# Substitutions in a nanobody against a Nautiliaceae nucleotidyl transferase domain

The target is a polymerase nucleotidyl transferase domain-containing protein from Nautiliaceae.

Target sequence: MSIKDEVLRYIKENKNRFEKEYGIKKIYLFGSVARGEDNENSDIDLMVEFDTDKNITIFELMMFEEEMKNKFGRKVDVATKDMLKPIVYNYVQKDLLNVK

Starting nanobody, numbered sequentially along its chain: EVQLQASGGGFVQPGGSLRLSCAASGYTDSLYAIGWFRQAPGKEREFVSAINLINGDTTYYADSVKGRFTISRDNSKNTVYLQMNSLRAEDTATYYCAPGNYSSTGRNLRDLDYWGQGTQVTVSS

Predicted structure:
């Protein structure tokens, strides 16, 4: 099973817990892993959307990153839509894999 | 802007305890969270513990300190505490506290520029 499939499965299996624990409403995979162009040294790139009705801080984001890093044994970079510059976001949109 | 000052470090034998304080001053009404970080010489700064001050004091801990460290706050003093028990040589580091307000540029901790001076914790026999 590819790292892409493992990441998407883990997110799907834990989506309710992620919302409750971290306030995360939506999670997207992008970058080389999403495109199937990854190798064993590739980072996992995620974009998240928070529940705007919750009191979320940078530490919920950090705890989510740490969980994903520990689960997959590699660097995980998590960004919000607002953290991405418009040019970067437009490029990333072609890669986004939404987790149902 | 909010300013944070860490204090309470010292020398302690393995198995001992220390209580660190992070005192907030200045523009504290917008302080949403406080986190503790540590850095040993020659190592990267690492997360230790955090408290979310605006959602009922939810707390977070790095795996390496769970069960040994407890973060808490004193509402009357705008102060967050880190109670460190069962200290080990590996806990030797400079400890910093930083605000956790959400930032659109904060993919990593470099956007938390309020690191201030740290407090040294040294665990040695």
């Amino acid at each position: 099973m590819s790292i892409k499939d493992e990441v998407l499965r883990y997110i799907k299996e834990n989506k309710n817990r992620f919302e409750k624990e971290y306030g995360i409403k939506k999670i997207y995979l992008f970058g080389s892993v999403a495109r199937g162009e990854d190798n064993e040294n590739s980072d996992i790139d995620l974009m998240v959307e928070f529940d705007t009705d919750k009191n979320i801080t940078i530490f919920e984001l950090m705890m989510f990153e740490e969980e994903m890093k520990n689960k997959f044994g590699r660097k995980v970079d998590v960004a919000t839509k607002d953290m991405l510059k418009p040019i970067v976001y437009n490029y990333v949109q072609k890669d986004l894999l939404n987790v149902k | 802007e909010v300013q944070l000052q860490a204090s309470g470090g010292g020398f302690v034998q393995p198995g001992g305890s220390l209580r660190l304080s992070c005192a907030a001053s200045g523009y504290t009404d917008s302080l949403y969270a406080i986190g503790w970080f540590r850095q040993a010489p020659g190592k990267e700064r690492e997360f230790v513990s955090a408290i979310n001050l605006i959602n009922g004091d939810t707390t977070y801990y790095a795996d390496s300190v769970k069960g040994r460290f407890t973060i808490s706050r004193d509402n009357s003093k705008n102060t967050v505490y880190l109670q460190m028990n069962s200290l080990r040589a590996e806990d030797t580091a400079t400890y910093y506290c930083a605000p956790g307000n959400y930032s659109s540029t904060g993919r990593n901790l470099r956007d938390l520029d309020y690191w201030g001076q740290g407090t040294q914790v040294t665990v040695s026999s």

All structures and binding outcomes here are computed predictions, and none comes from an experiment.

## G35->I and L112->V

The starting nanobody is the first template. Its G35, in CDR1, grazes target F59, while L112 in CDR3 has no lasting contact. Together the substitutions are predicted to weaken binding, and the template stays. The candidate cannot be placed reliably on the target. Isoleucine may crowd F59 where glycine leaves room.

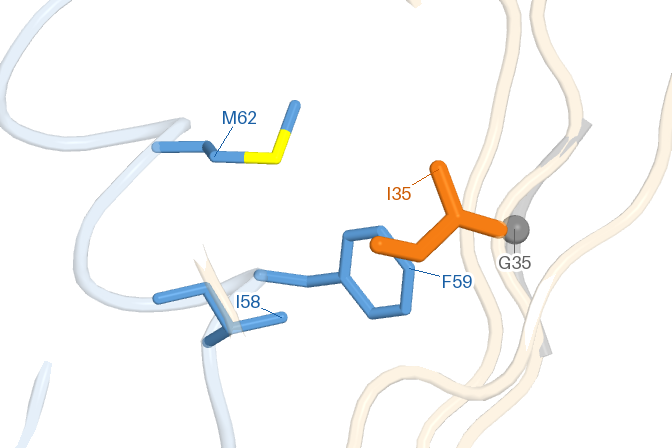
G35->I overlaid on the template's pose near target I58, F59 and M62, with the old residue gray, the new orange and the target blue. Here and below, any dashes link polar atoms that lie close in one sampled model; some don't hold up in repeat predictions, and the text doesn't count them.

## N52->Q and N55->K

In CDR2, N52 hydrogen-bonds to target E60 and the backbone of target N55. The nanobody's own N55 brushes both residues. This candidate is less likely to bind, by the model, and is dropped. Its position is uncertain, but glutamine may be too long to reproduce asparagine's hydrogen bonds.

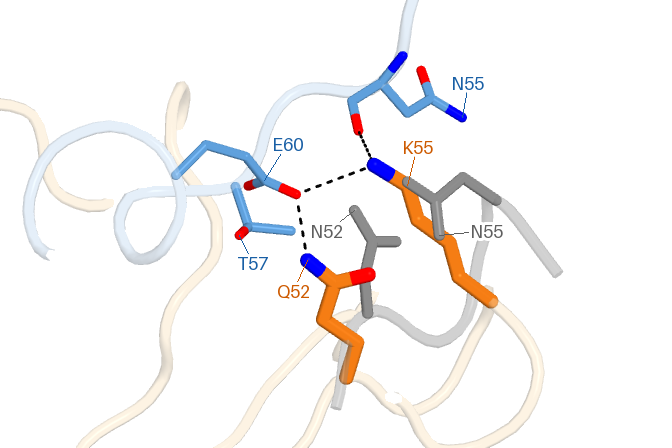
N52->Q and N55->K beside target N55, T57 and E60.

## Y102->R and R107->Y

Both positions lie in CDR3. Y102 rests against target F50, T80 and M83, while R107 skims several residues, including target E65 and M83. Predicted binding is about unchanged, so the template is kept.

R102 makes only glancing contacts, whereas Y107 meets target I58 and L61 and hydrogen-bonds to E65. Elsewhere, nanobody Y60 leaves target F59, and nanobody G100 loses its backbone hydrogen bond to target I58. The gains and losses may cancel.

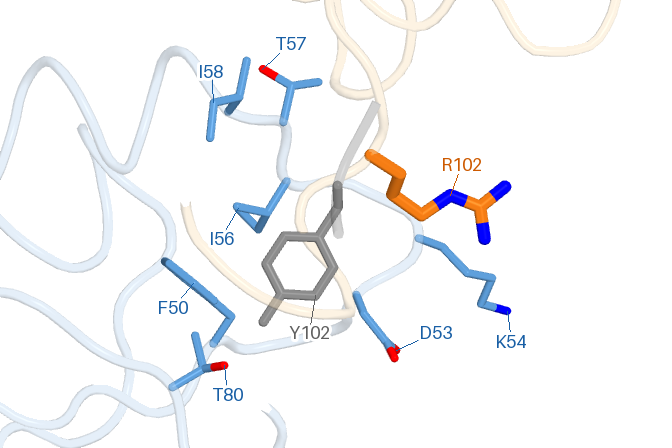
Y102->R among target F50, K54, I56, T57 and T80.

## N52->D and G100->A

The template's N52 bonds to target N55 and E60, and its CDR3 residue G100 bonds to target I58, backbone to backbone. The model predicts weaker binding for this pair, which is discarded. No dependable pose emerges. Aspartate could repel E60, and alanine could hinder the close backbone approach.

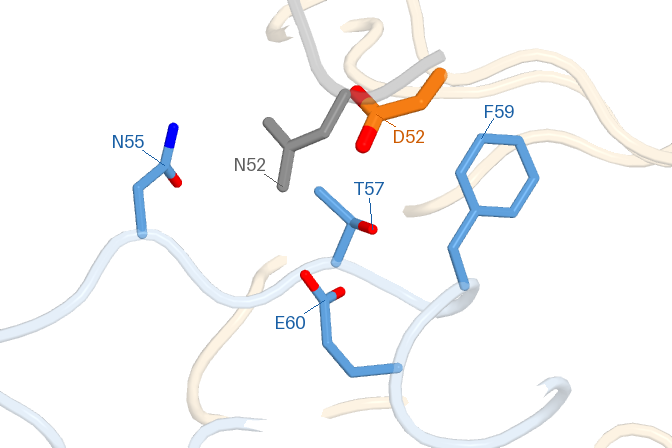
N52->D near target N55, T57, F59 and E60.

## I34->V and Y102->L

I34 in CDR1 lies at the fringe of target F59, and nanobody Y102 contacts target F50, T80 and M83. These substitutions are predicted to strengthen binding, and the candidate becomes the template.

V34 remains peripheral. L102 keeps F50 but exchanges the other partners for target I56, T57 and I58. A smaller aliphatic side chain may fit better between strand, loop and helix, although V34 could also contribute.

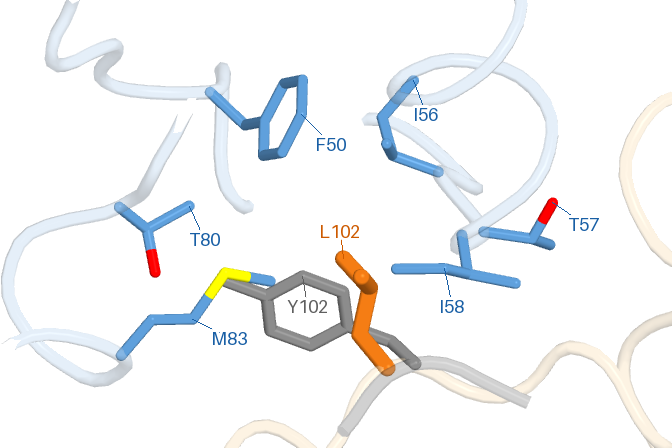
Y102->L among target F50, I56, T57, I58, T80 and M83.

## I54->V and L102->D

I54 in CDR2 leans on target N55 and hydrogen-bonds to it through its own backbone. Nanobody L102 occupies the patch around target F50 and I56. By the model, the candidate is less likely to bind, and it is set aside.

The nanobody shifts. V54 loses the hydrogen bond, D102 only brushes target I56 and T57, and the G100 bond to target I58 disappears. Nanobody D63 gains a hydrogen bond to target N70, but that apparently cannot offset the losses. A charged carboxylate probably suits the nonpolar patch poorly.

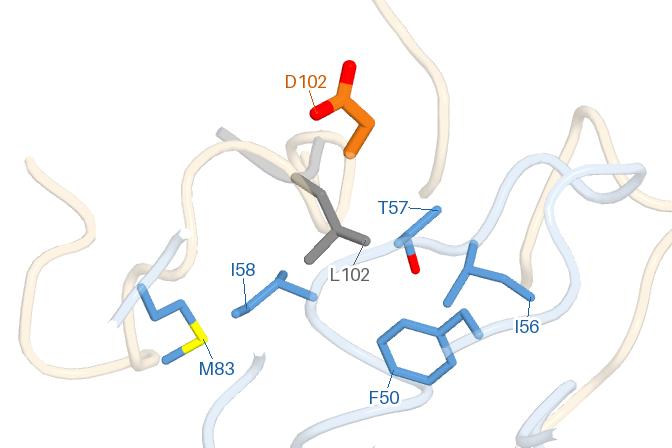
L102->D near target F50, I56, T57 and I58.

## A50->I and S104->K

A50 in CDR2 sits against target F59, and S104 in CDR3 grazes target M83. Predicted binding weakens sharply, leaving the template in place. The model finds no convincing arrangement for the complex. Isoleucine may take up space that the F59 ring needs.

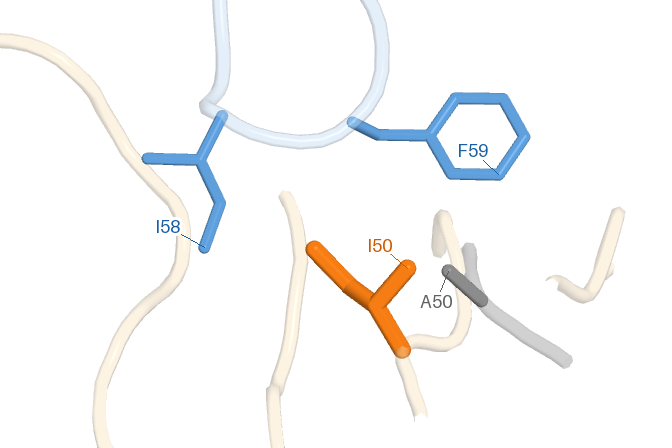
A50->I beside target I58 and F59.

## I54->R and G100->L

Nanobody I54 and G100 make backbone hydrogen bonds to target N55 and I58, respectively. Replacing both is predicted to weaken binding greatly, and neither substitution is kept. No reliable pose results. As with alanine, a side chain at 100 may obstruct the backbone pairing, though R54 may share the blame.

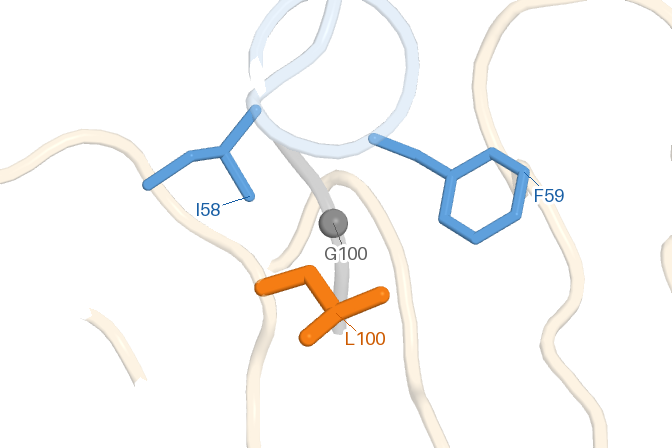
G100->L beside target I58 and F59.

## Y32->K and L102->I

Y32 in CDR1 lightly touches target T57, while nanobody L102 nestles against target F50, I56, T57 and I58. The candidate is more likely to bind, by the model, and takes over as template. Both new residues keep their predecessors' partners, so the contacts do not explain the gain. Isoleucine's branching may simply fit more closely.

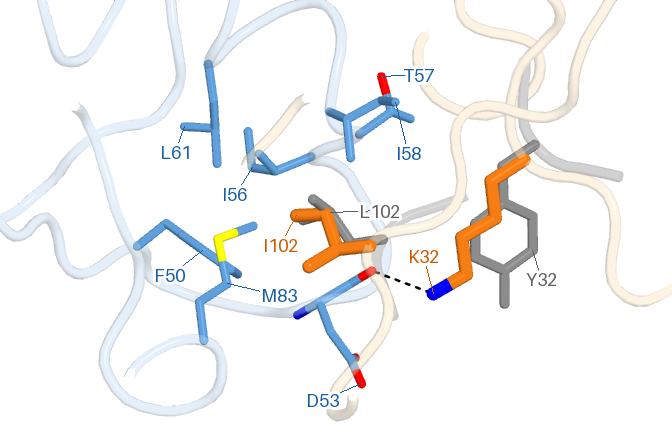
L102->I and Y32->K with target F50, I56, T57, I58 and L61.

## G35->D

Nanobody G35 is only just in contact with target F59. This single substitution is predicted to weaken binding severely and is rejected. The candidate has no trustworthy pose. Aspartate adds bulk and charge beside an aromatic ring, and the earlier isoleucine result suggests that bulk may be a problem in itself.

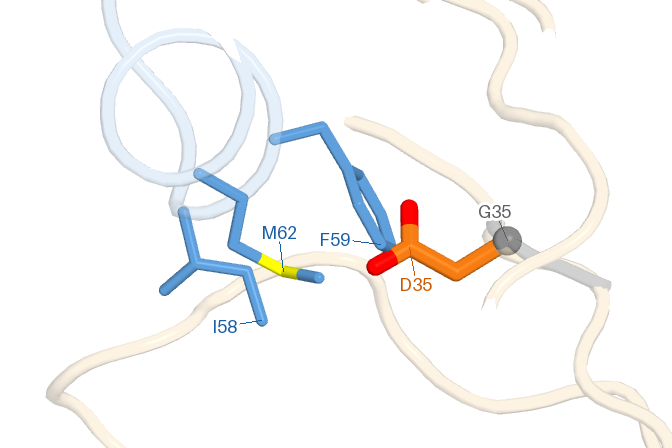
G35->D overlaid on the template's pose near target I58, F59 and M62.

## S104->K

In this template, S104 brushes target D82. The model predicts essentially unchanged binding, so serine stays. Lysine also merely brushes D82, despite their opposite charges. Its harmlessness here points to A50->I as the likely cause of the earlier loss when the two were paired.

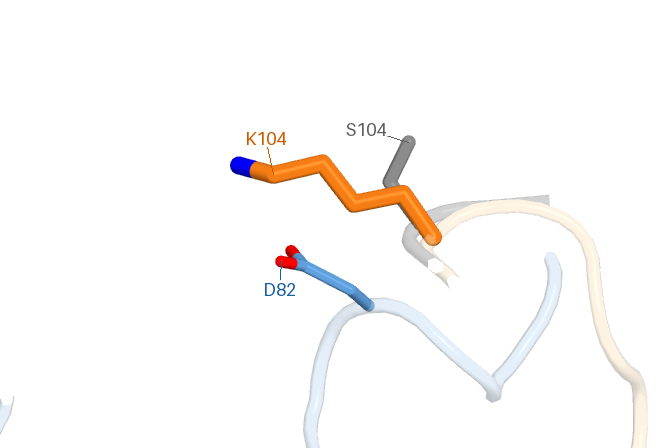
S104->K near target D82.

## N101->Y and L109->F

In CDR3, N101 has no persistent partner, whereas L109 now lies against target L61, M62, E65, V78 and M83. The candidate is far less likely to bind, by the model, and is dropped.

F109 rests on target I58 in place of leucine's partners, and Y101 only grazes I58. Nanobody I102 trades target I56 for M83. A rigid ring may be unable to settle where leucine does.

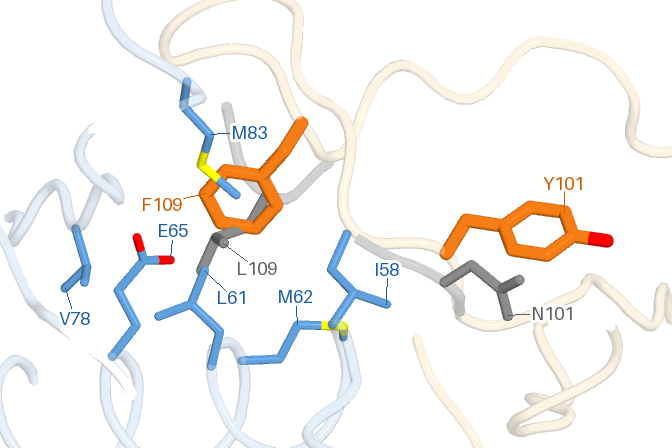
L109->F and N101->Y with target I58, L61, M62, E65, V78 and M83.

## P99->L and S103->A

These CDR3 residues make marginal contacts, P99 with target F59 and S103 with target M83. The pair is predicted to weaken binding, and the template stands.

The pose moves, and L99 has no regular contact. A103 meets target F50 and I56, forming a backbone hydrogen bond with the latter, while I102 loses both partners. The backbone bond to target I58 passes from nanobody G100 to N101. Losing proline's rigidity may let the loop slip into a less favorable register.

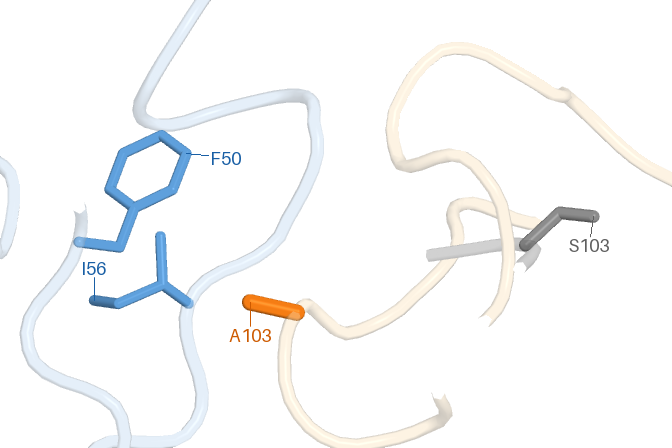
S103->A near target F50 and I56, with the template overlaid on the candidate's pose.

## S104->G and L112->P

Nanobody S104 grazes target D82, and L112 now rests on target I58. A large drop in predicted binding follows, so neither substitution is retained.

G104 stays peripheral, P112 loses the I58 contact, and nanobody L109 parts from target L61 and E65. Proline's backbone constraint or glycine's flexibility may disturb the loop that positions L109.

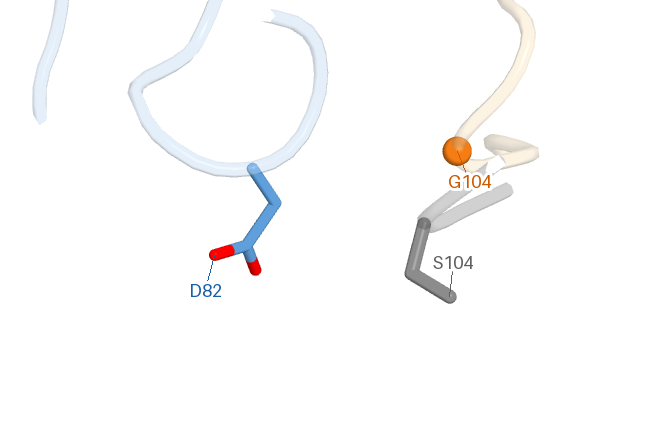
S104->G near target D82.

## G35->A and P99->V

Nanobody G35 and P99 both border target F59, touching it only lightly. By the model, this candidate is much less likely to bind, and it is discarded. Its placement is unreliable. Even a methyl group may be too much at 35, though removing proline could also unsettle CDR3.

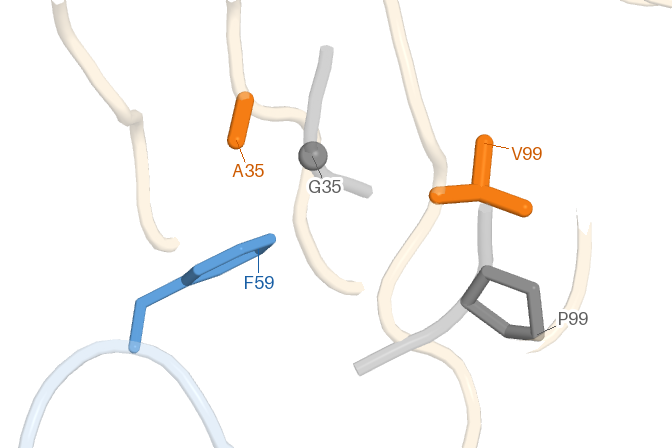
G35->A and P99->V beside target F59.

## I102->V and L109->W

The template's I102 contacts target F50 and I56 through I58, while L109 spans target L61, M62, E65, V78 and M83. These substitutions are predicted to weaken binding and are not carried forward.

V102 keeps T57 and I58 but loses F50 and I56. W109 touches just I58 and M62. Valine seems too short, and tryptophan, like phenylalanine, too bulky to replace leucine.

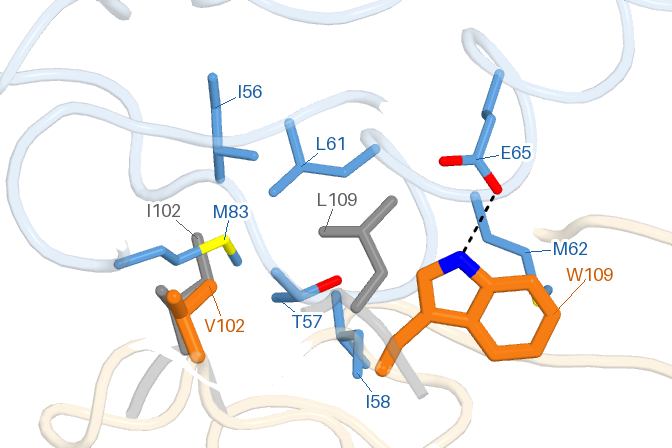
L109->W and I102->V with target I56, T57, I58, L61, M62, E65 and M83.

## T105->Y

T105 in CDR3 makes no consistent contact with the target. Tyrosine here is predicted to strengthen binding, and the candidate becomes the template. Its ring reaches target I58, probably covering nonpolar surface that threonine cannot. Because the substitution is made alone, the gain can be assigned to it.

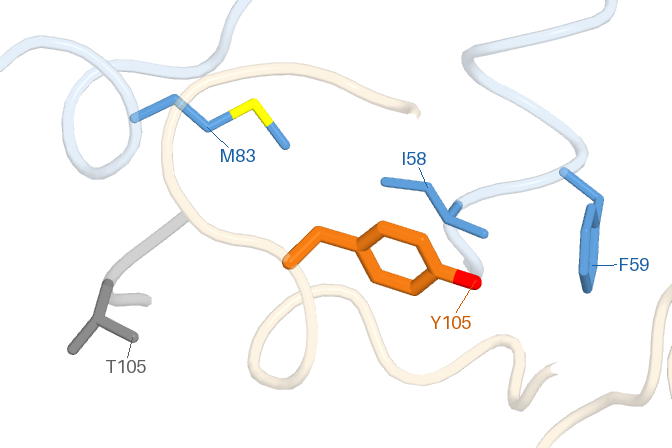
T105->Y near target I58, F59 and M83, with the previous template overlaid on the candidate's pose.

## Y105->T and G106->T

Nanobody Y105 lies against target I58, and neighboring G106 skims target M83. The candidate is less likely to bind, by the model, so Y105 and G106 remain.

T105 again lacks a partner, while T106 settles against M83. Nanobody F47 and R110 gain contact with target M62, and R107 hydrogen-bonds to the backbone of target D82. These additions apparently do not make up for the missing tyrosine.

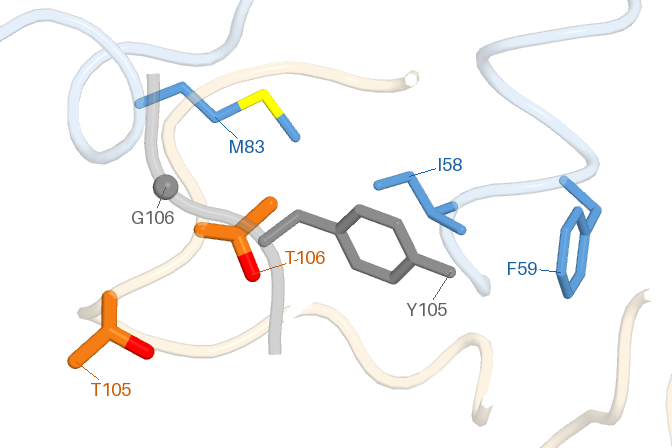
G106->T and Y105->T near target I58, F59 and M83.

## The resulting nanobody

The best design carries Y32->K, I34->V, Y102->I and T105->Y. It is far more likely to bind than the starting nanobody, by the model, although confidence in its interface is only moderate.

Final sequence: EVQLQASGGGFVQPGGSLRLSCAASGYTDSLKAVGWFRQAPGKEREFVSAINLINGDTTYYADSVKGRFTISRDNSKNTVYLQMNSLRAEDTATYYCAPGNISSYGRNLRDLDYWGQGTQVTVSS

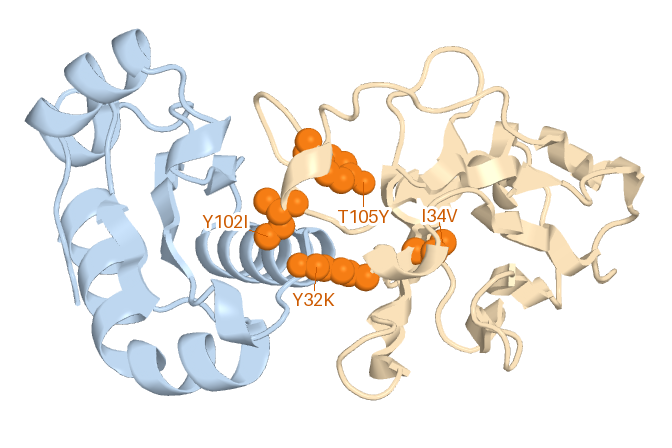
The final complex, with the target pale blue, the nanobody pale orange and the side chains that differ from the start as orange spheres.

## What the target wants from a binder

The predictions favor a largely nonpolar interface around the target helix bearing I58, F59 and M62. Target F59 is surrounded by nanobody A33, A50 and the framework aromatics F37, F47 and Y60. Room for this ring seems essential, with glycine favored at nanobody position 35 and alanine at 50.

In CDR3, the model favors medium aliphatic side chains: I102 against target F50 and I56 through I58, and L109 against target L61, M62, V78 and M83. A tyrosine at 105 adds cover over target I58.

Polar contacts complete the modelled interface. Nanobody N52 and Y60 hydrogen-bond to target E60, R110 forms a salt bridge with target E65, and G100 pairs with the backbone of target I58.

The predictions argue against larger residues at nanobody positions 35, 50 and 100, aspartate or valine at 102, aromatic rings at 109, and replacing N52, P99 or L112. Most of these cautions come from paired substitutions, so individual blame remains an inference.